# Nanobody substitutions against a DUF86 domain-containing protein

The target is a DUF86 domain-containing protein: MSERGDVPALKDIVEAINRVQRYIGTMGLSEFLENTEKQDAVARNLGVIGEAVKKISPEFRRKHSEIEWTQMAGFRDKIVHDYYGVNLKILWDVILEKLPGLKDQVTTLLDEAAD

The starting nanobody, numbered sequentially along its chain: EVQLVESGGGLVQPGGSLRLSCAASGFIFEDFFMSWVRQAPGKGLEWIGRILTTDGTRYNPSLKSLVTISRDNSKNTLYLQMNSLRAEDTATYYCARDWPPYTGDPLDNLEYWGQGTTVTVSS

All structures and binding effects here are computed, and none is measured.

## 1. T53P

With T53P, the nanobody is predicted to bind far less tightly than the starting design. In CDR2, T53 hydrogen-bonds to target D93 through its side chain and to K89 and D93 through its backbone. Proline has neither a hydroxyl nor a backbone NH, which may explain why no reliable complex emerges.

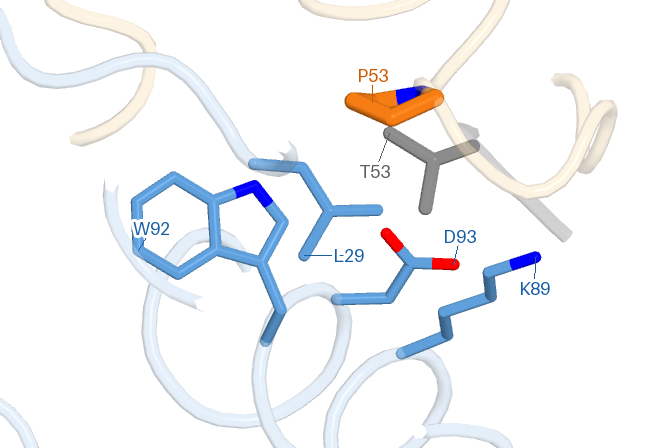
T53P, with the old side chain gray, the new one orange, and target L29, K89, W92 and D93 blue. Dashes in these pictures mark polar contacts in a single prediction; a bond that most other predictions lack is treated as absent in the text.

## 2. L52E

The L52E mutant is a far worse binder than the start in the prediction. L52 in CDR2 rests against target D93, so glutamate would probably put two negative charges together. The mutant cannot be placed with confidence.

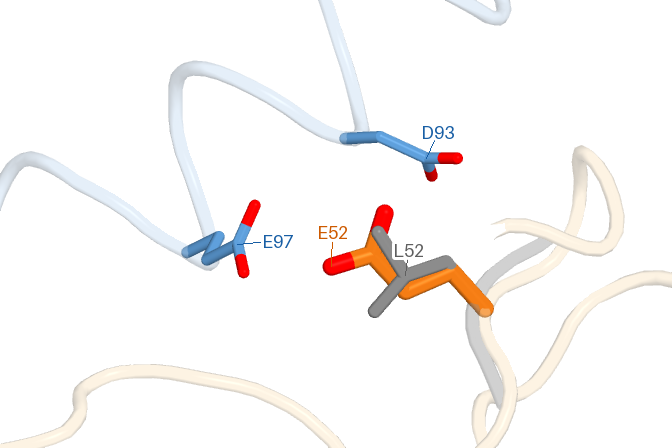
L52E laid onto the earlier design's pose, beside target D93 and E97.

## 3. T53D

Predicted binding is severely impaired by T53D, and the binding geometry becomes uncertain. Aspartate is close to threonine in size, but it cannot donate the side-chain hydrogen bond to target D93 and likely repels that residue.

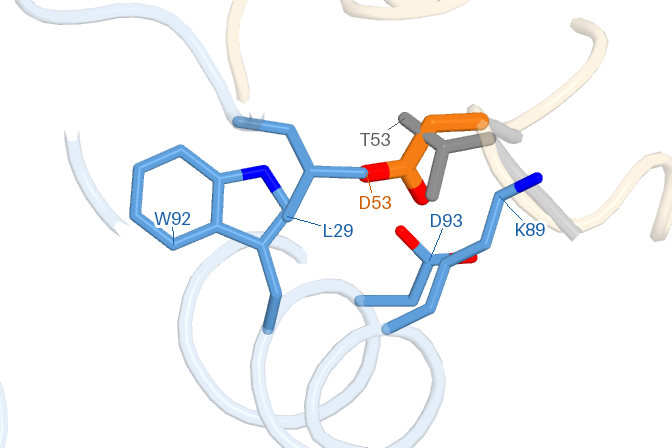
T53D laid onto the earlier design's pose, near target L29, K89 and D93.

## 4. T53Y

Mutant T53Y roughly preserves computed binding. Tyrosine keeps a hydrogen bond to target D93 and meets W92, while binder W99 gains a bond to the target's T26 backbone. However, binder F33 and L52 lose their packing, so gains and losses may cancel. The start remains the best design so far.

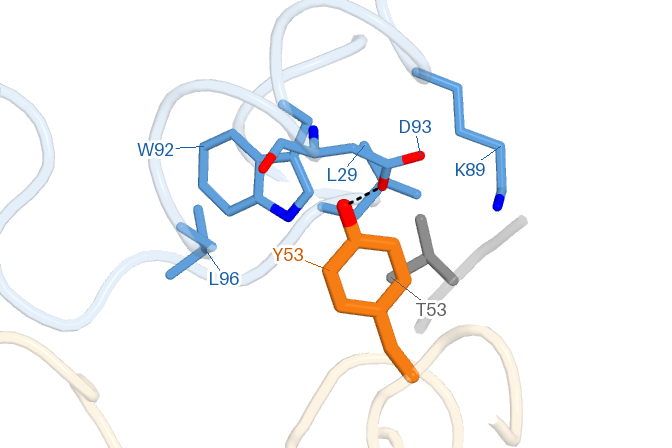
T53Y among target L29, K89, W92, D93 and L96.

## 5. T53R

T53R probably makes a far worse binder, going by the prediction. Arginine might seem a natural partner for target D93, but no dependable complex results. Its long, flexible side chain may be unable to reproduce threonine's close-range hydrogen bonding.

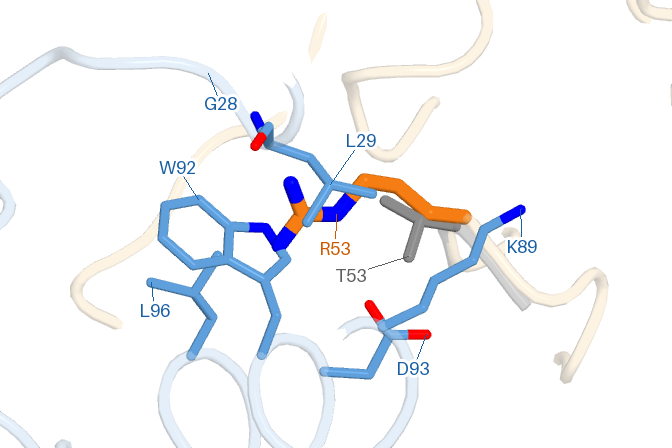
T53R laid onto the earlier design's pose, near target L29, K89, W92 and D93.

## 6. W99R

With W99R, the nanobody is predicted to bind more tightly. In CDR3, tryptophan lies against target T26, M27, G28 and W92. Arginine keeps only the T26 contact but adds a hydrogen bond to the G25 backbone, suggesting that this target loop rewards a well-placed donor more than aromatic bulk. W99R is carried forward.

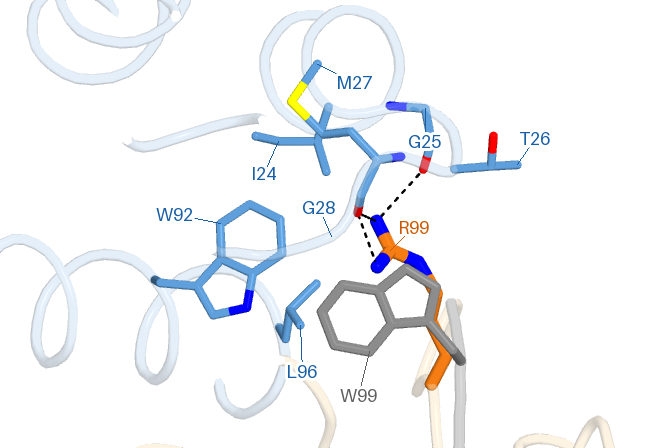
W99R beside target G25, T26, M27, G28 and W92.

## 7. D31P

The D31P mutant is computed to be a much worse binder than the best design so far. D31 in CDR1 touches target L29 and hydrogen-bonds to both the backbone and side chain of S30. Proline's ring cannot make these bonds and may distort the loop, consistent with the lack of a convincing bound model.

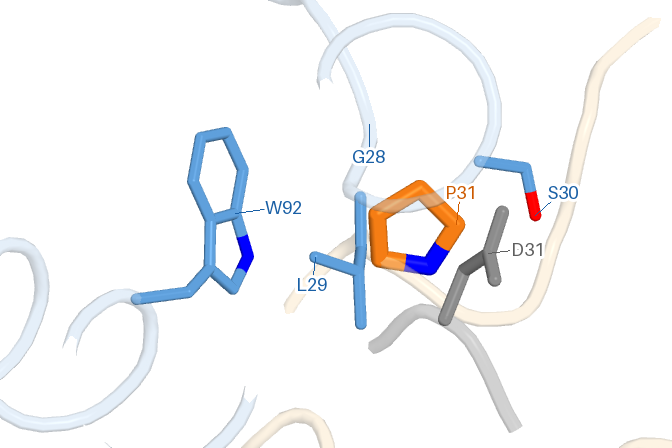
D31P near target G28, L29, S30 and W92.

## 8. P100D

Modelled binding is heavily impaired by P100D. The binder's P100, in CDR3, sits against target L96, which aspartate only grazes. Binder P101 picks up an L96 contact, but R99 loses its packing against target T26. The likely costs are a charge beside a hydrophobic residue and a looser loop.

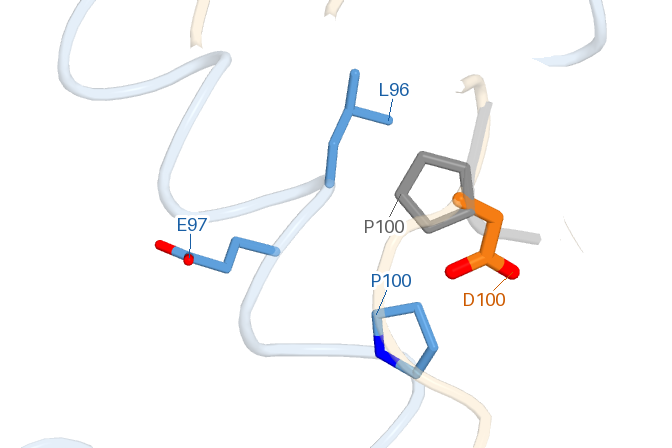
Binder P100D beside the target's L96, E97 and P100.

## 9. I28V

Mutant I28V shows diminished binding in the prediction. Isoleucine and valine at this CDR1 position both just brush target S30, so the contacts do not explain the drop.

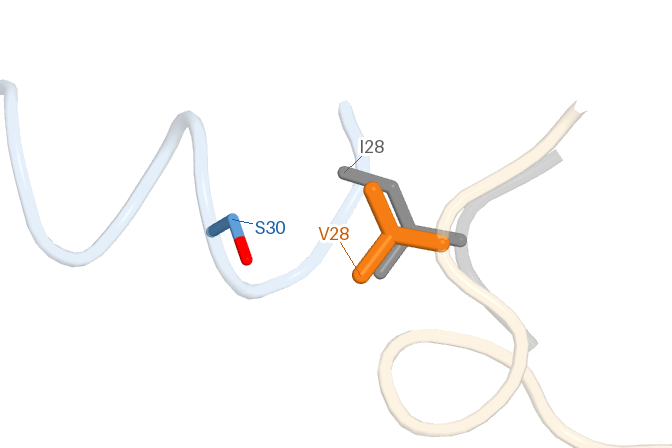
I28V next to target S30.

## 10. F33E

F33E is expected to give a far worse binder. F33 in CDR1 covers target D93 and L96, and with glutamate there is no trustworthy placement. The substitution probably removes useful hydrophobic surface while bringing an acid up to an acidic helix face.

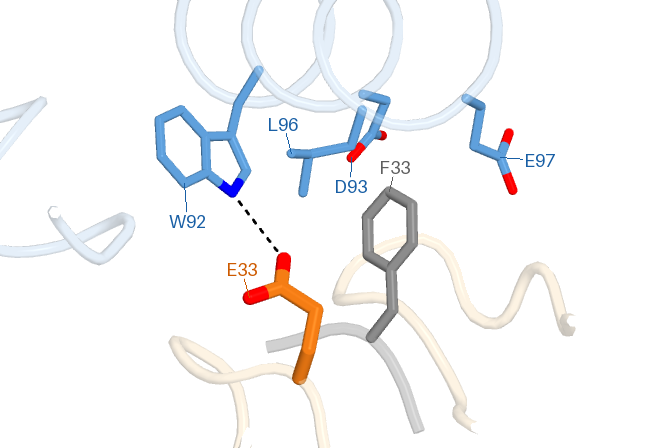
F33E facing target W92, D93, L96 and E97.

## 11. T53R

With T53R, now on the W99R background, the nanobody is again predicted to bind far less tightly. No clear binding mode replaces threonine's hydrogen bonds to target K89 and D93, so the CDR3 change does not seem to make arginine acceptable here.

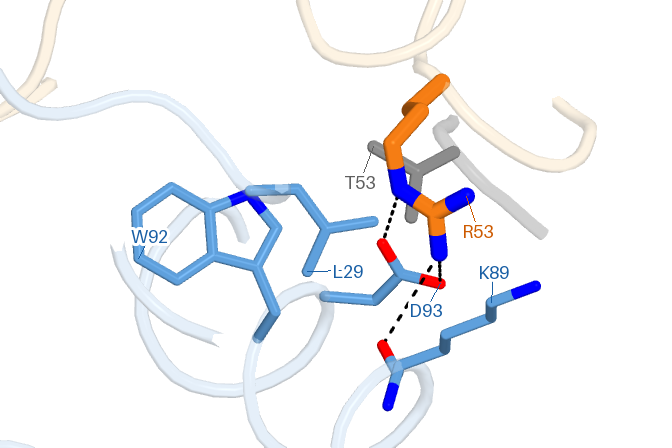
T53R among target L29, K89, W92 and D93.

## 12. F33R

The F33R mutant is predicted to be about as good a binder as the best design so far. Arginine keeps the contact with target L96, and both it and binder R50 form salt bridges to target E97. Other hydrogen bonds appear, but binder R58 and R99 lose packing. Set beside F33E, this suggests that the patch tolerates positive charge much better than negative. F33 stays.

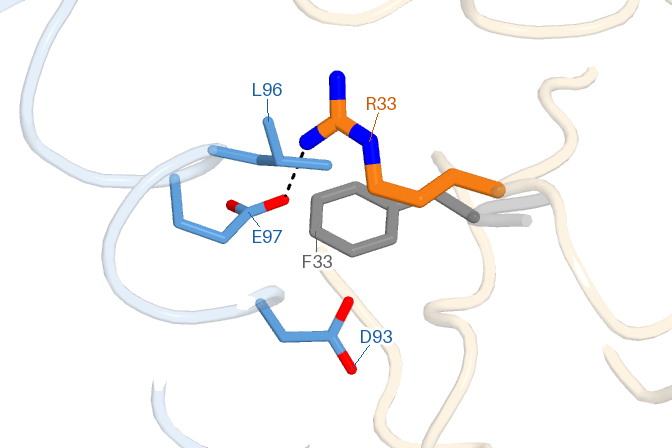
F33R facing target D93, L96 and E97.

## 13. G104T

Computed binding is improved by G104T. The CDR3 glycine hardly reaches target D104, whereas threonine hydrogen-bonds to it and leans on the target's P100. Elsewhere, binder D31 gains a backbone bond to target L29, and binder P101 and Y102 settle against target L96 and Q21, respectively. Threonine's hydroxyl and methyl plausibly suit this mixed polar and nonpolar spot. G104T is kept alongside W99R.

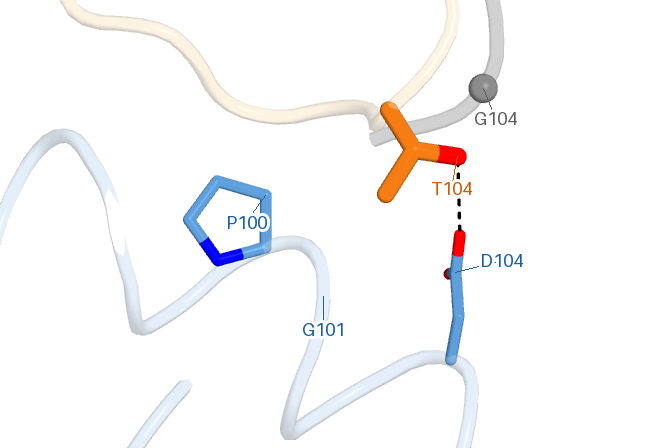
Binder G104T beside the target's P100, G101 and D104.

## 14. D31E

Mutant D31E has sharply diminished predicted binding. Glutamate keeps the hydrogen bonds to target S30 but loses the G28 contact and the backbone bond to L29. Binder Y102 also loses its bond to the target's G25 backbone. The charge is the same, so the extra methylene may be pushing CDR1 out of a close fit.

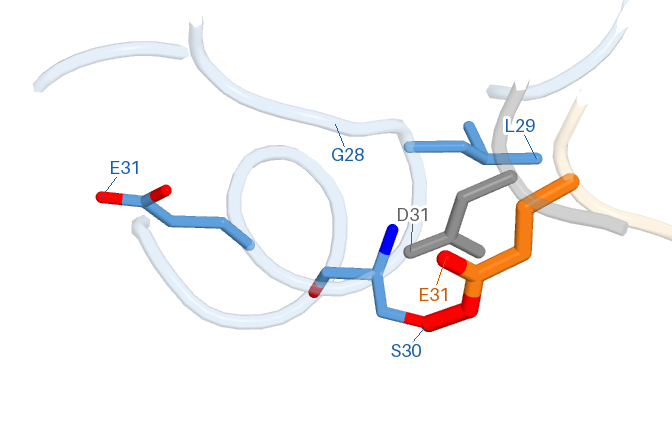
Binder D31E near the target's G28, L29, S30 and E31.

## 15. T53Y

T53Y, this time added to W99R/G104T, is expected to make a far worse binder. Tyrosine contacts target L29, K89, W92 and D93 and bonds to the K89 and I90 backbones, but this position's hydrogen bonds to D93 disappear. Binder F33 also loses target L96, and binder T54 loses I90. In mutant 4, tyrosine keeps a D93 bond and is roughly neutral, which hints that this bond matters more than added contact.

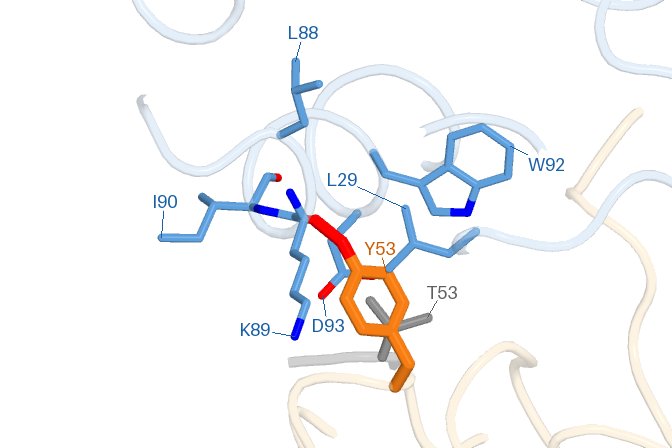
T53Y among target L29, K89, I90, W92 and D93.

## 16. Y102V

With Y102V, the nanobody is predicted to bind more tightly. Valine at this CDR3 position still touches target Q21 but gives up tyrosine's hydrogen bonds to the Q21 and G25 backbones. Meanwhile, binder R99 regains its bond to G25, missing from the preceding best model, and binder F32 meets target M27. The smaller residue may let its neighbours seat better. Y102V is carried forward.

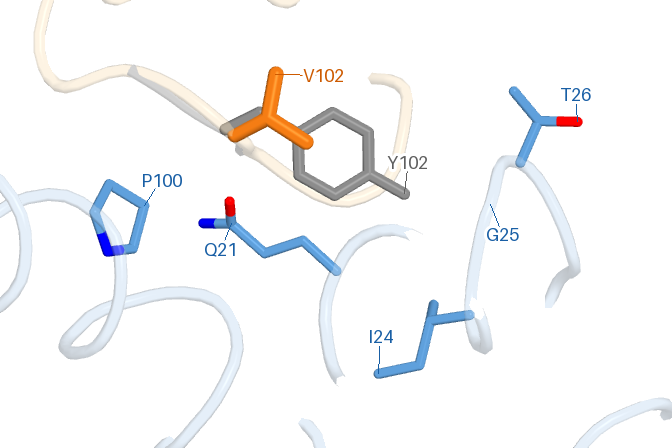
Y102V near target Q21, I24, G25 and T26.

## 17. R99Y

The R99Y mutant is modelled as a worse binder than the best design so far. Tyrosine retains the contact with target T26 but loses the G25 backbone bond, and binder F32 comes away from target M27. As with tryptophan, an aromatic ring seems less suited to this loop than arginine's flexible reach, so R99 stays.

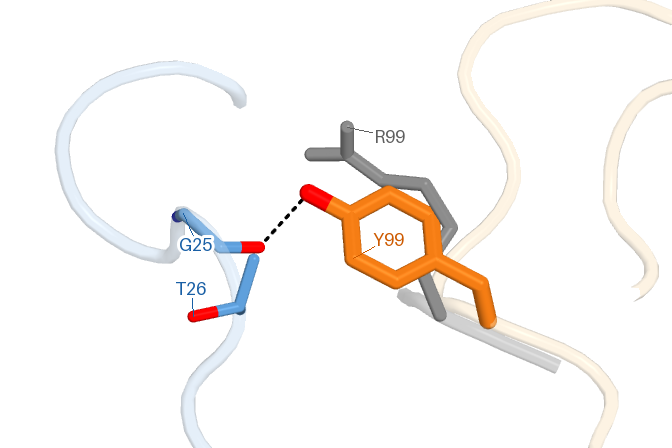
R99Y beside target G25 and T26.

## What this target wants from a binder

The best design overall is W99R/G104T/Y102V, predicted to bind far better than the start, with a confidently modelled interface: EVQLVESGGGLVQPGGSLRLSCAASGFIFEDFFMSWVRQAPGKGLEWIGRILTTDGTRYNPSLKSLVTISRDNSKNTLYLQMNSLRAEDTATYYCARDRPPVTTDPLDNLEYWGQGTTVTVSS

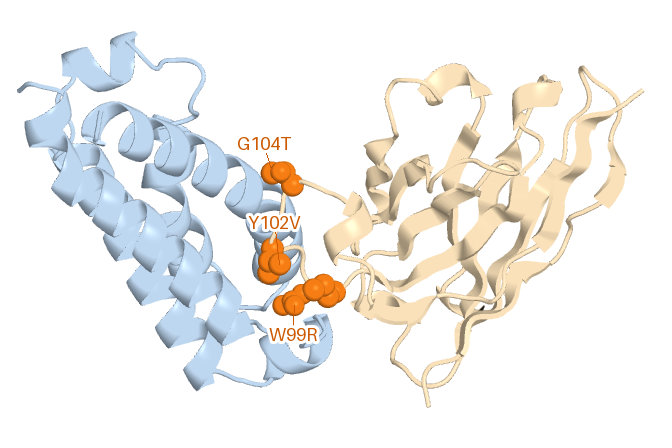
The final complex, with the target pale blue, the binder pale orange, and side chains that differ from the start as orange spheres.

The predictions favor hydrogen-bond donors and hydrophobic cover on the target helix carrying D93, L96 and E97. Binder T53 and T54 bond to D93, L52 and F33 pack around it, and R58 pairs with E97. Acids at binder positions 33, 52 and 53 are strongly disfavored. Positive charge is no general fix, since arginine is tolerated at 33 but very costly at 53, where proline is also poor and tyrosine depends on the background.

Along the target's G25 to S30 stretch, the models favor the short aspartate at binder position 31 over glutamate or proline, and arginine at 99 over either aromatic tried, with F32 supplying packing. Binder I28 is preferred to valine, for unclear reasons.

In the rest of CDR3, the predictions favor keeping the prolines at 100 and 101 against target L96 and avoiding aspartate at 100. They also favor a compact valine at 102 beside target Q21, and a threonine at 104 that can hydrogen-bond to the target's D104.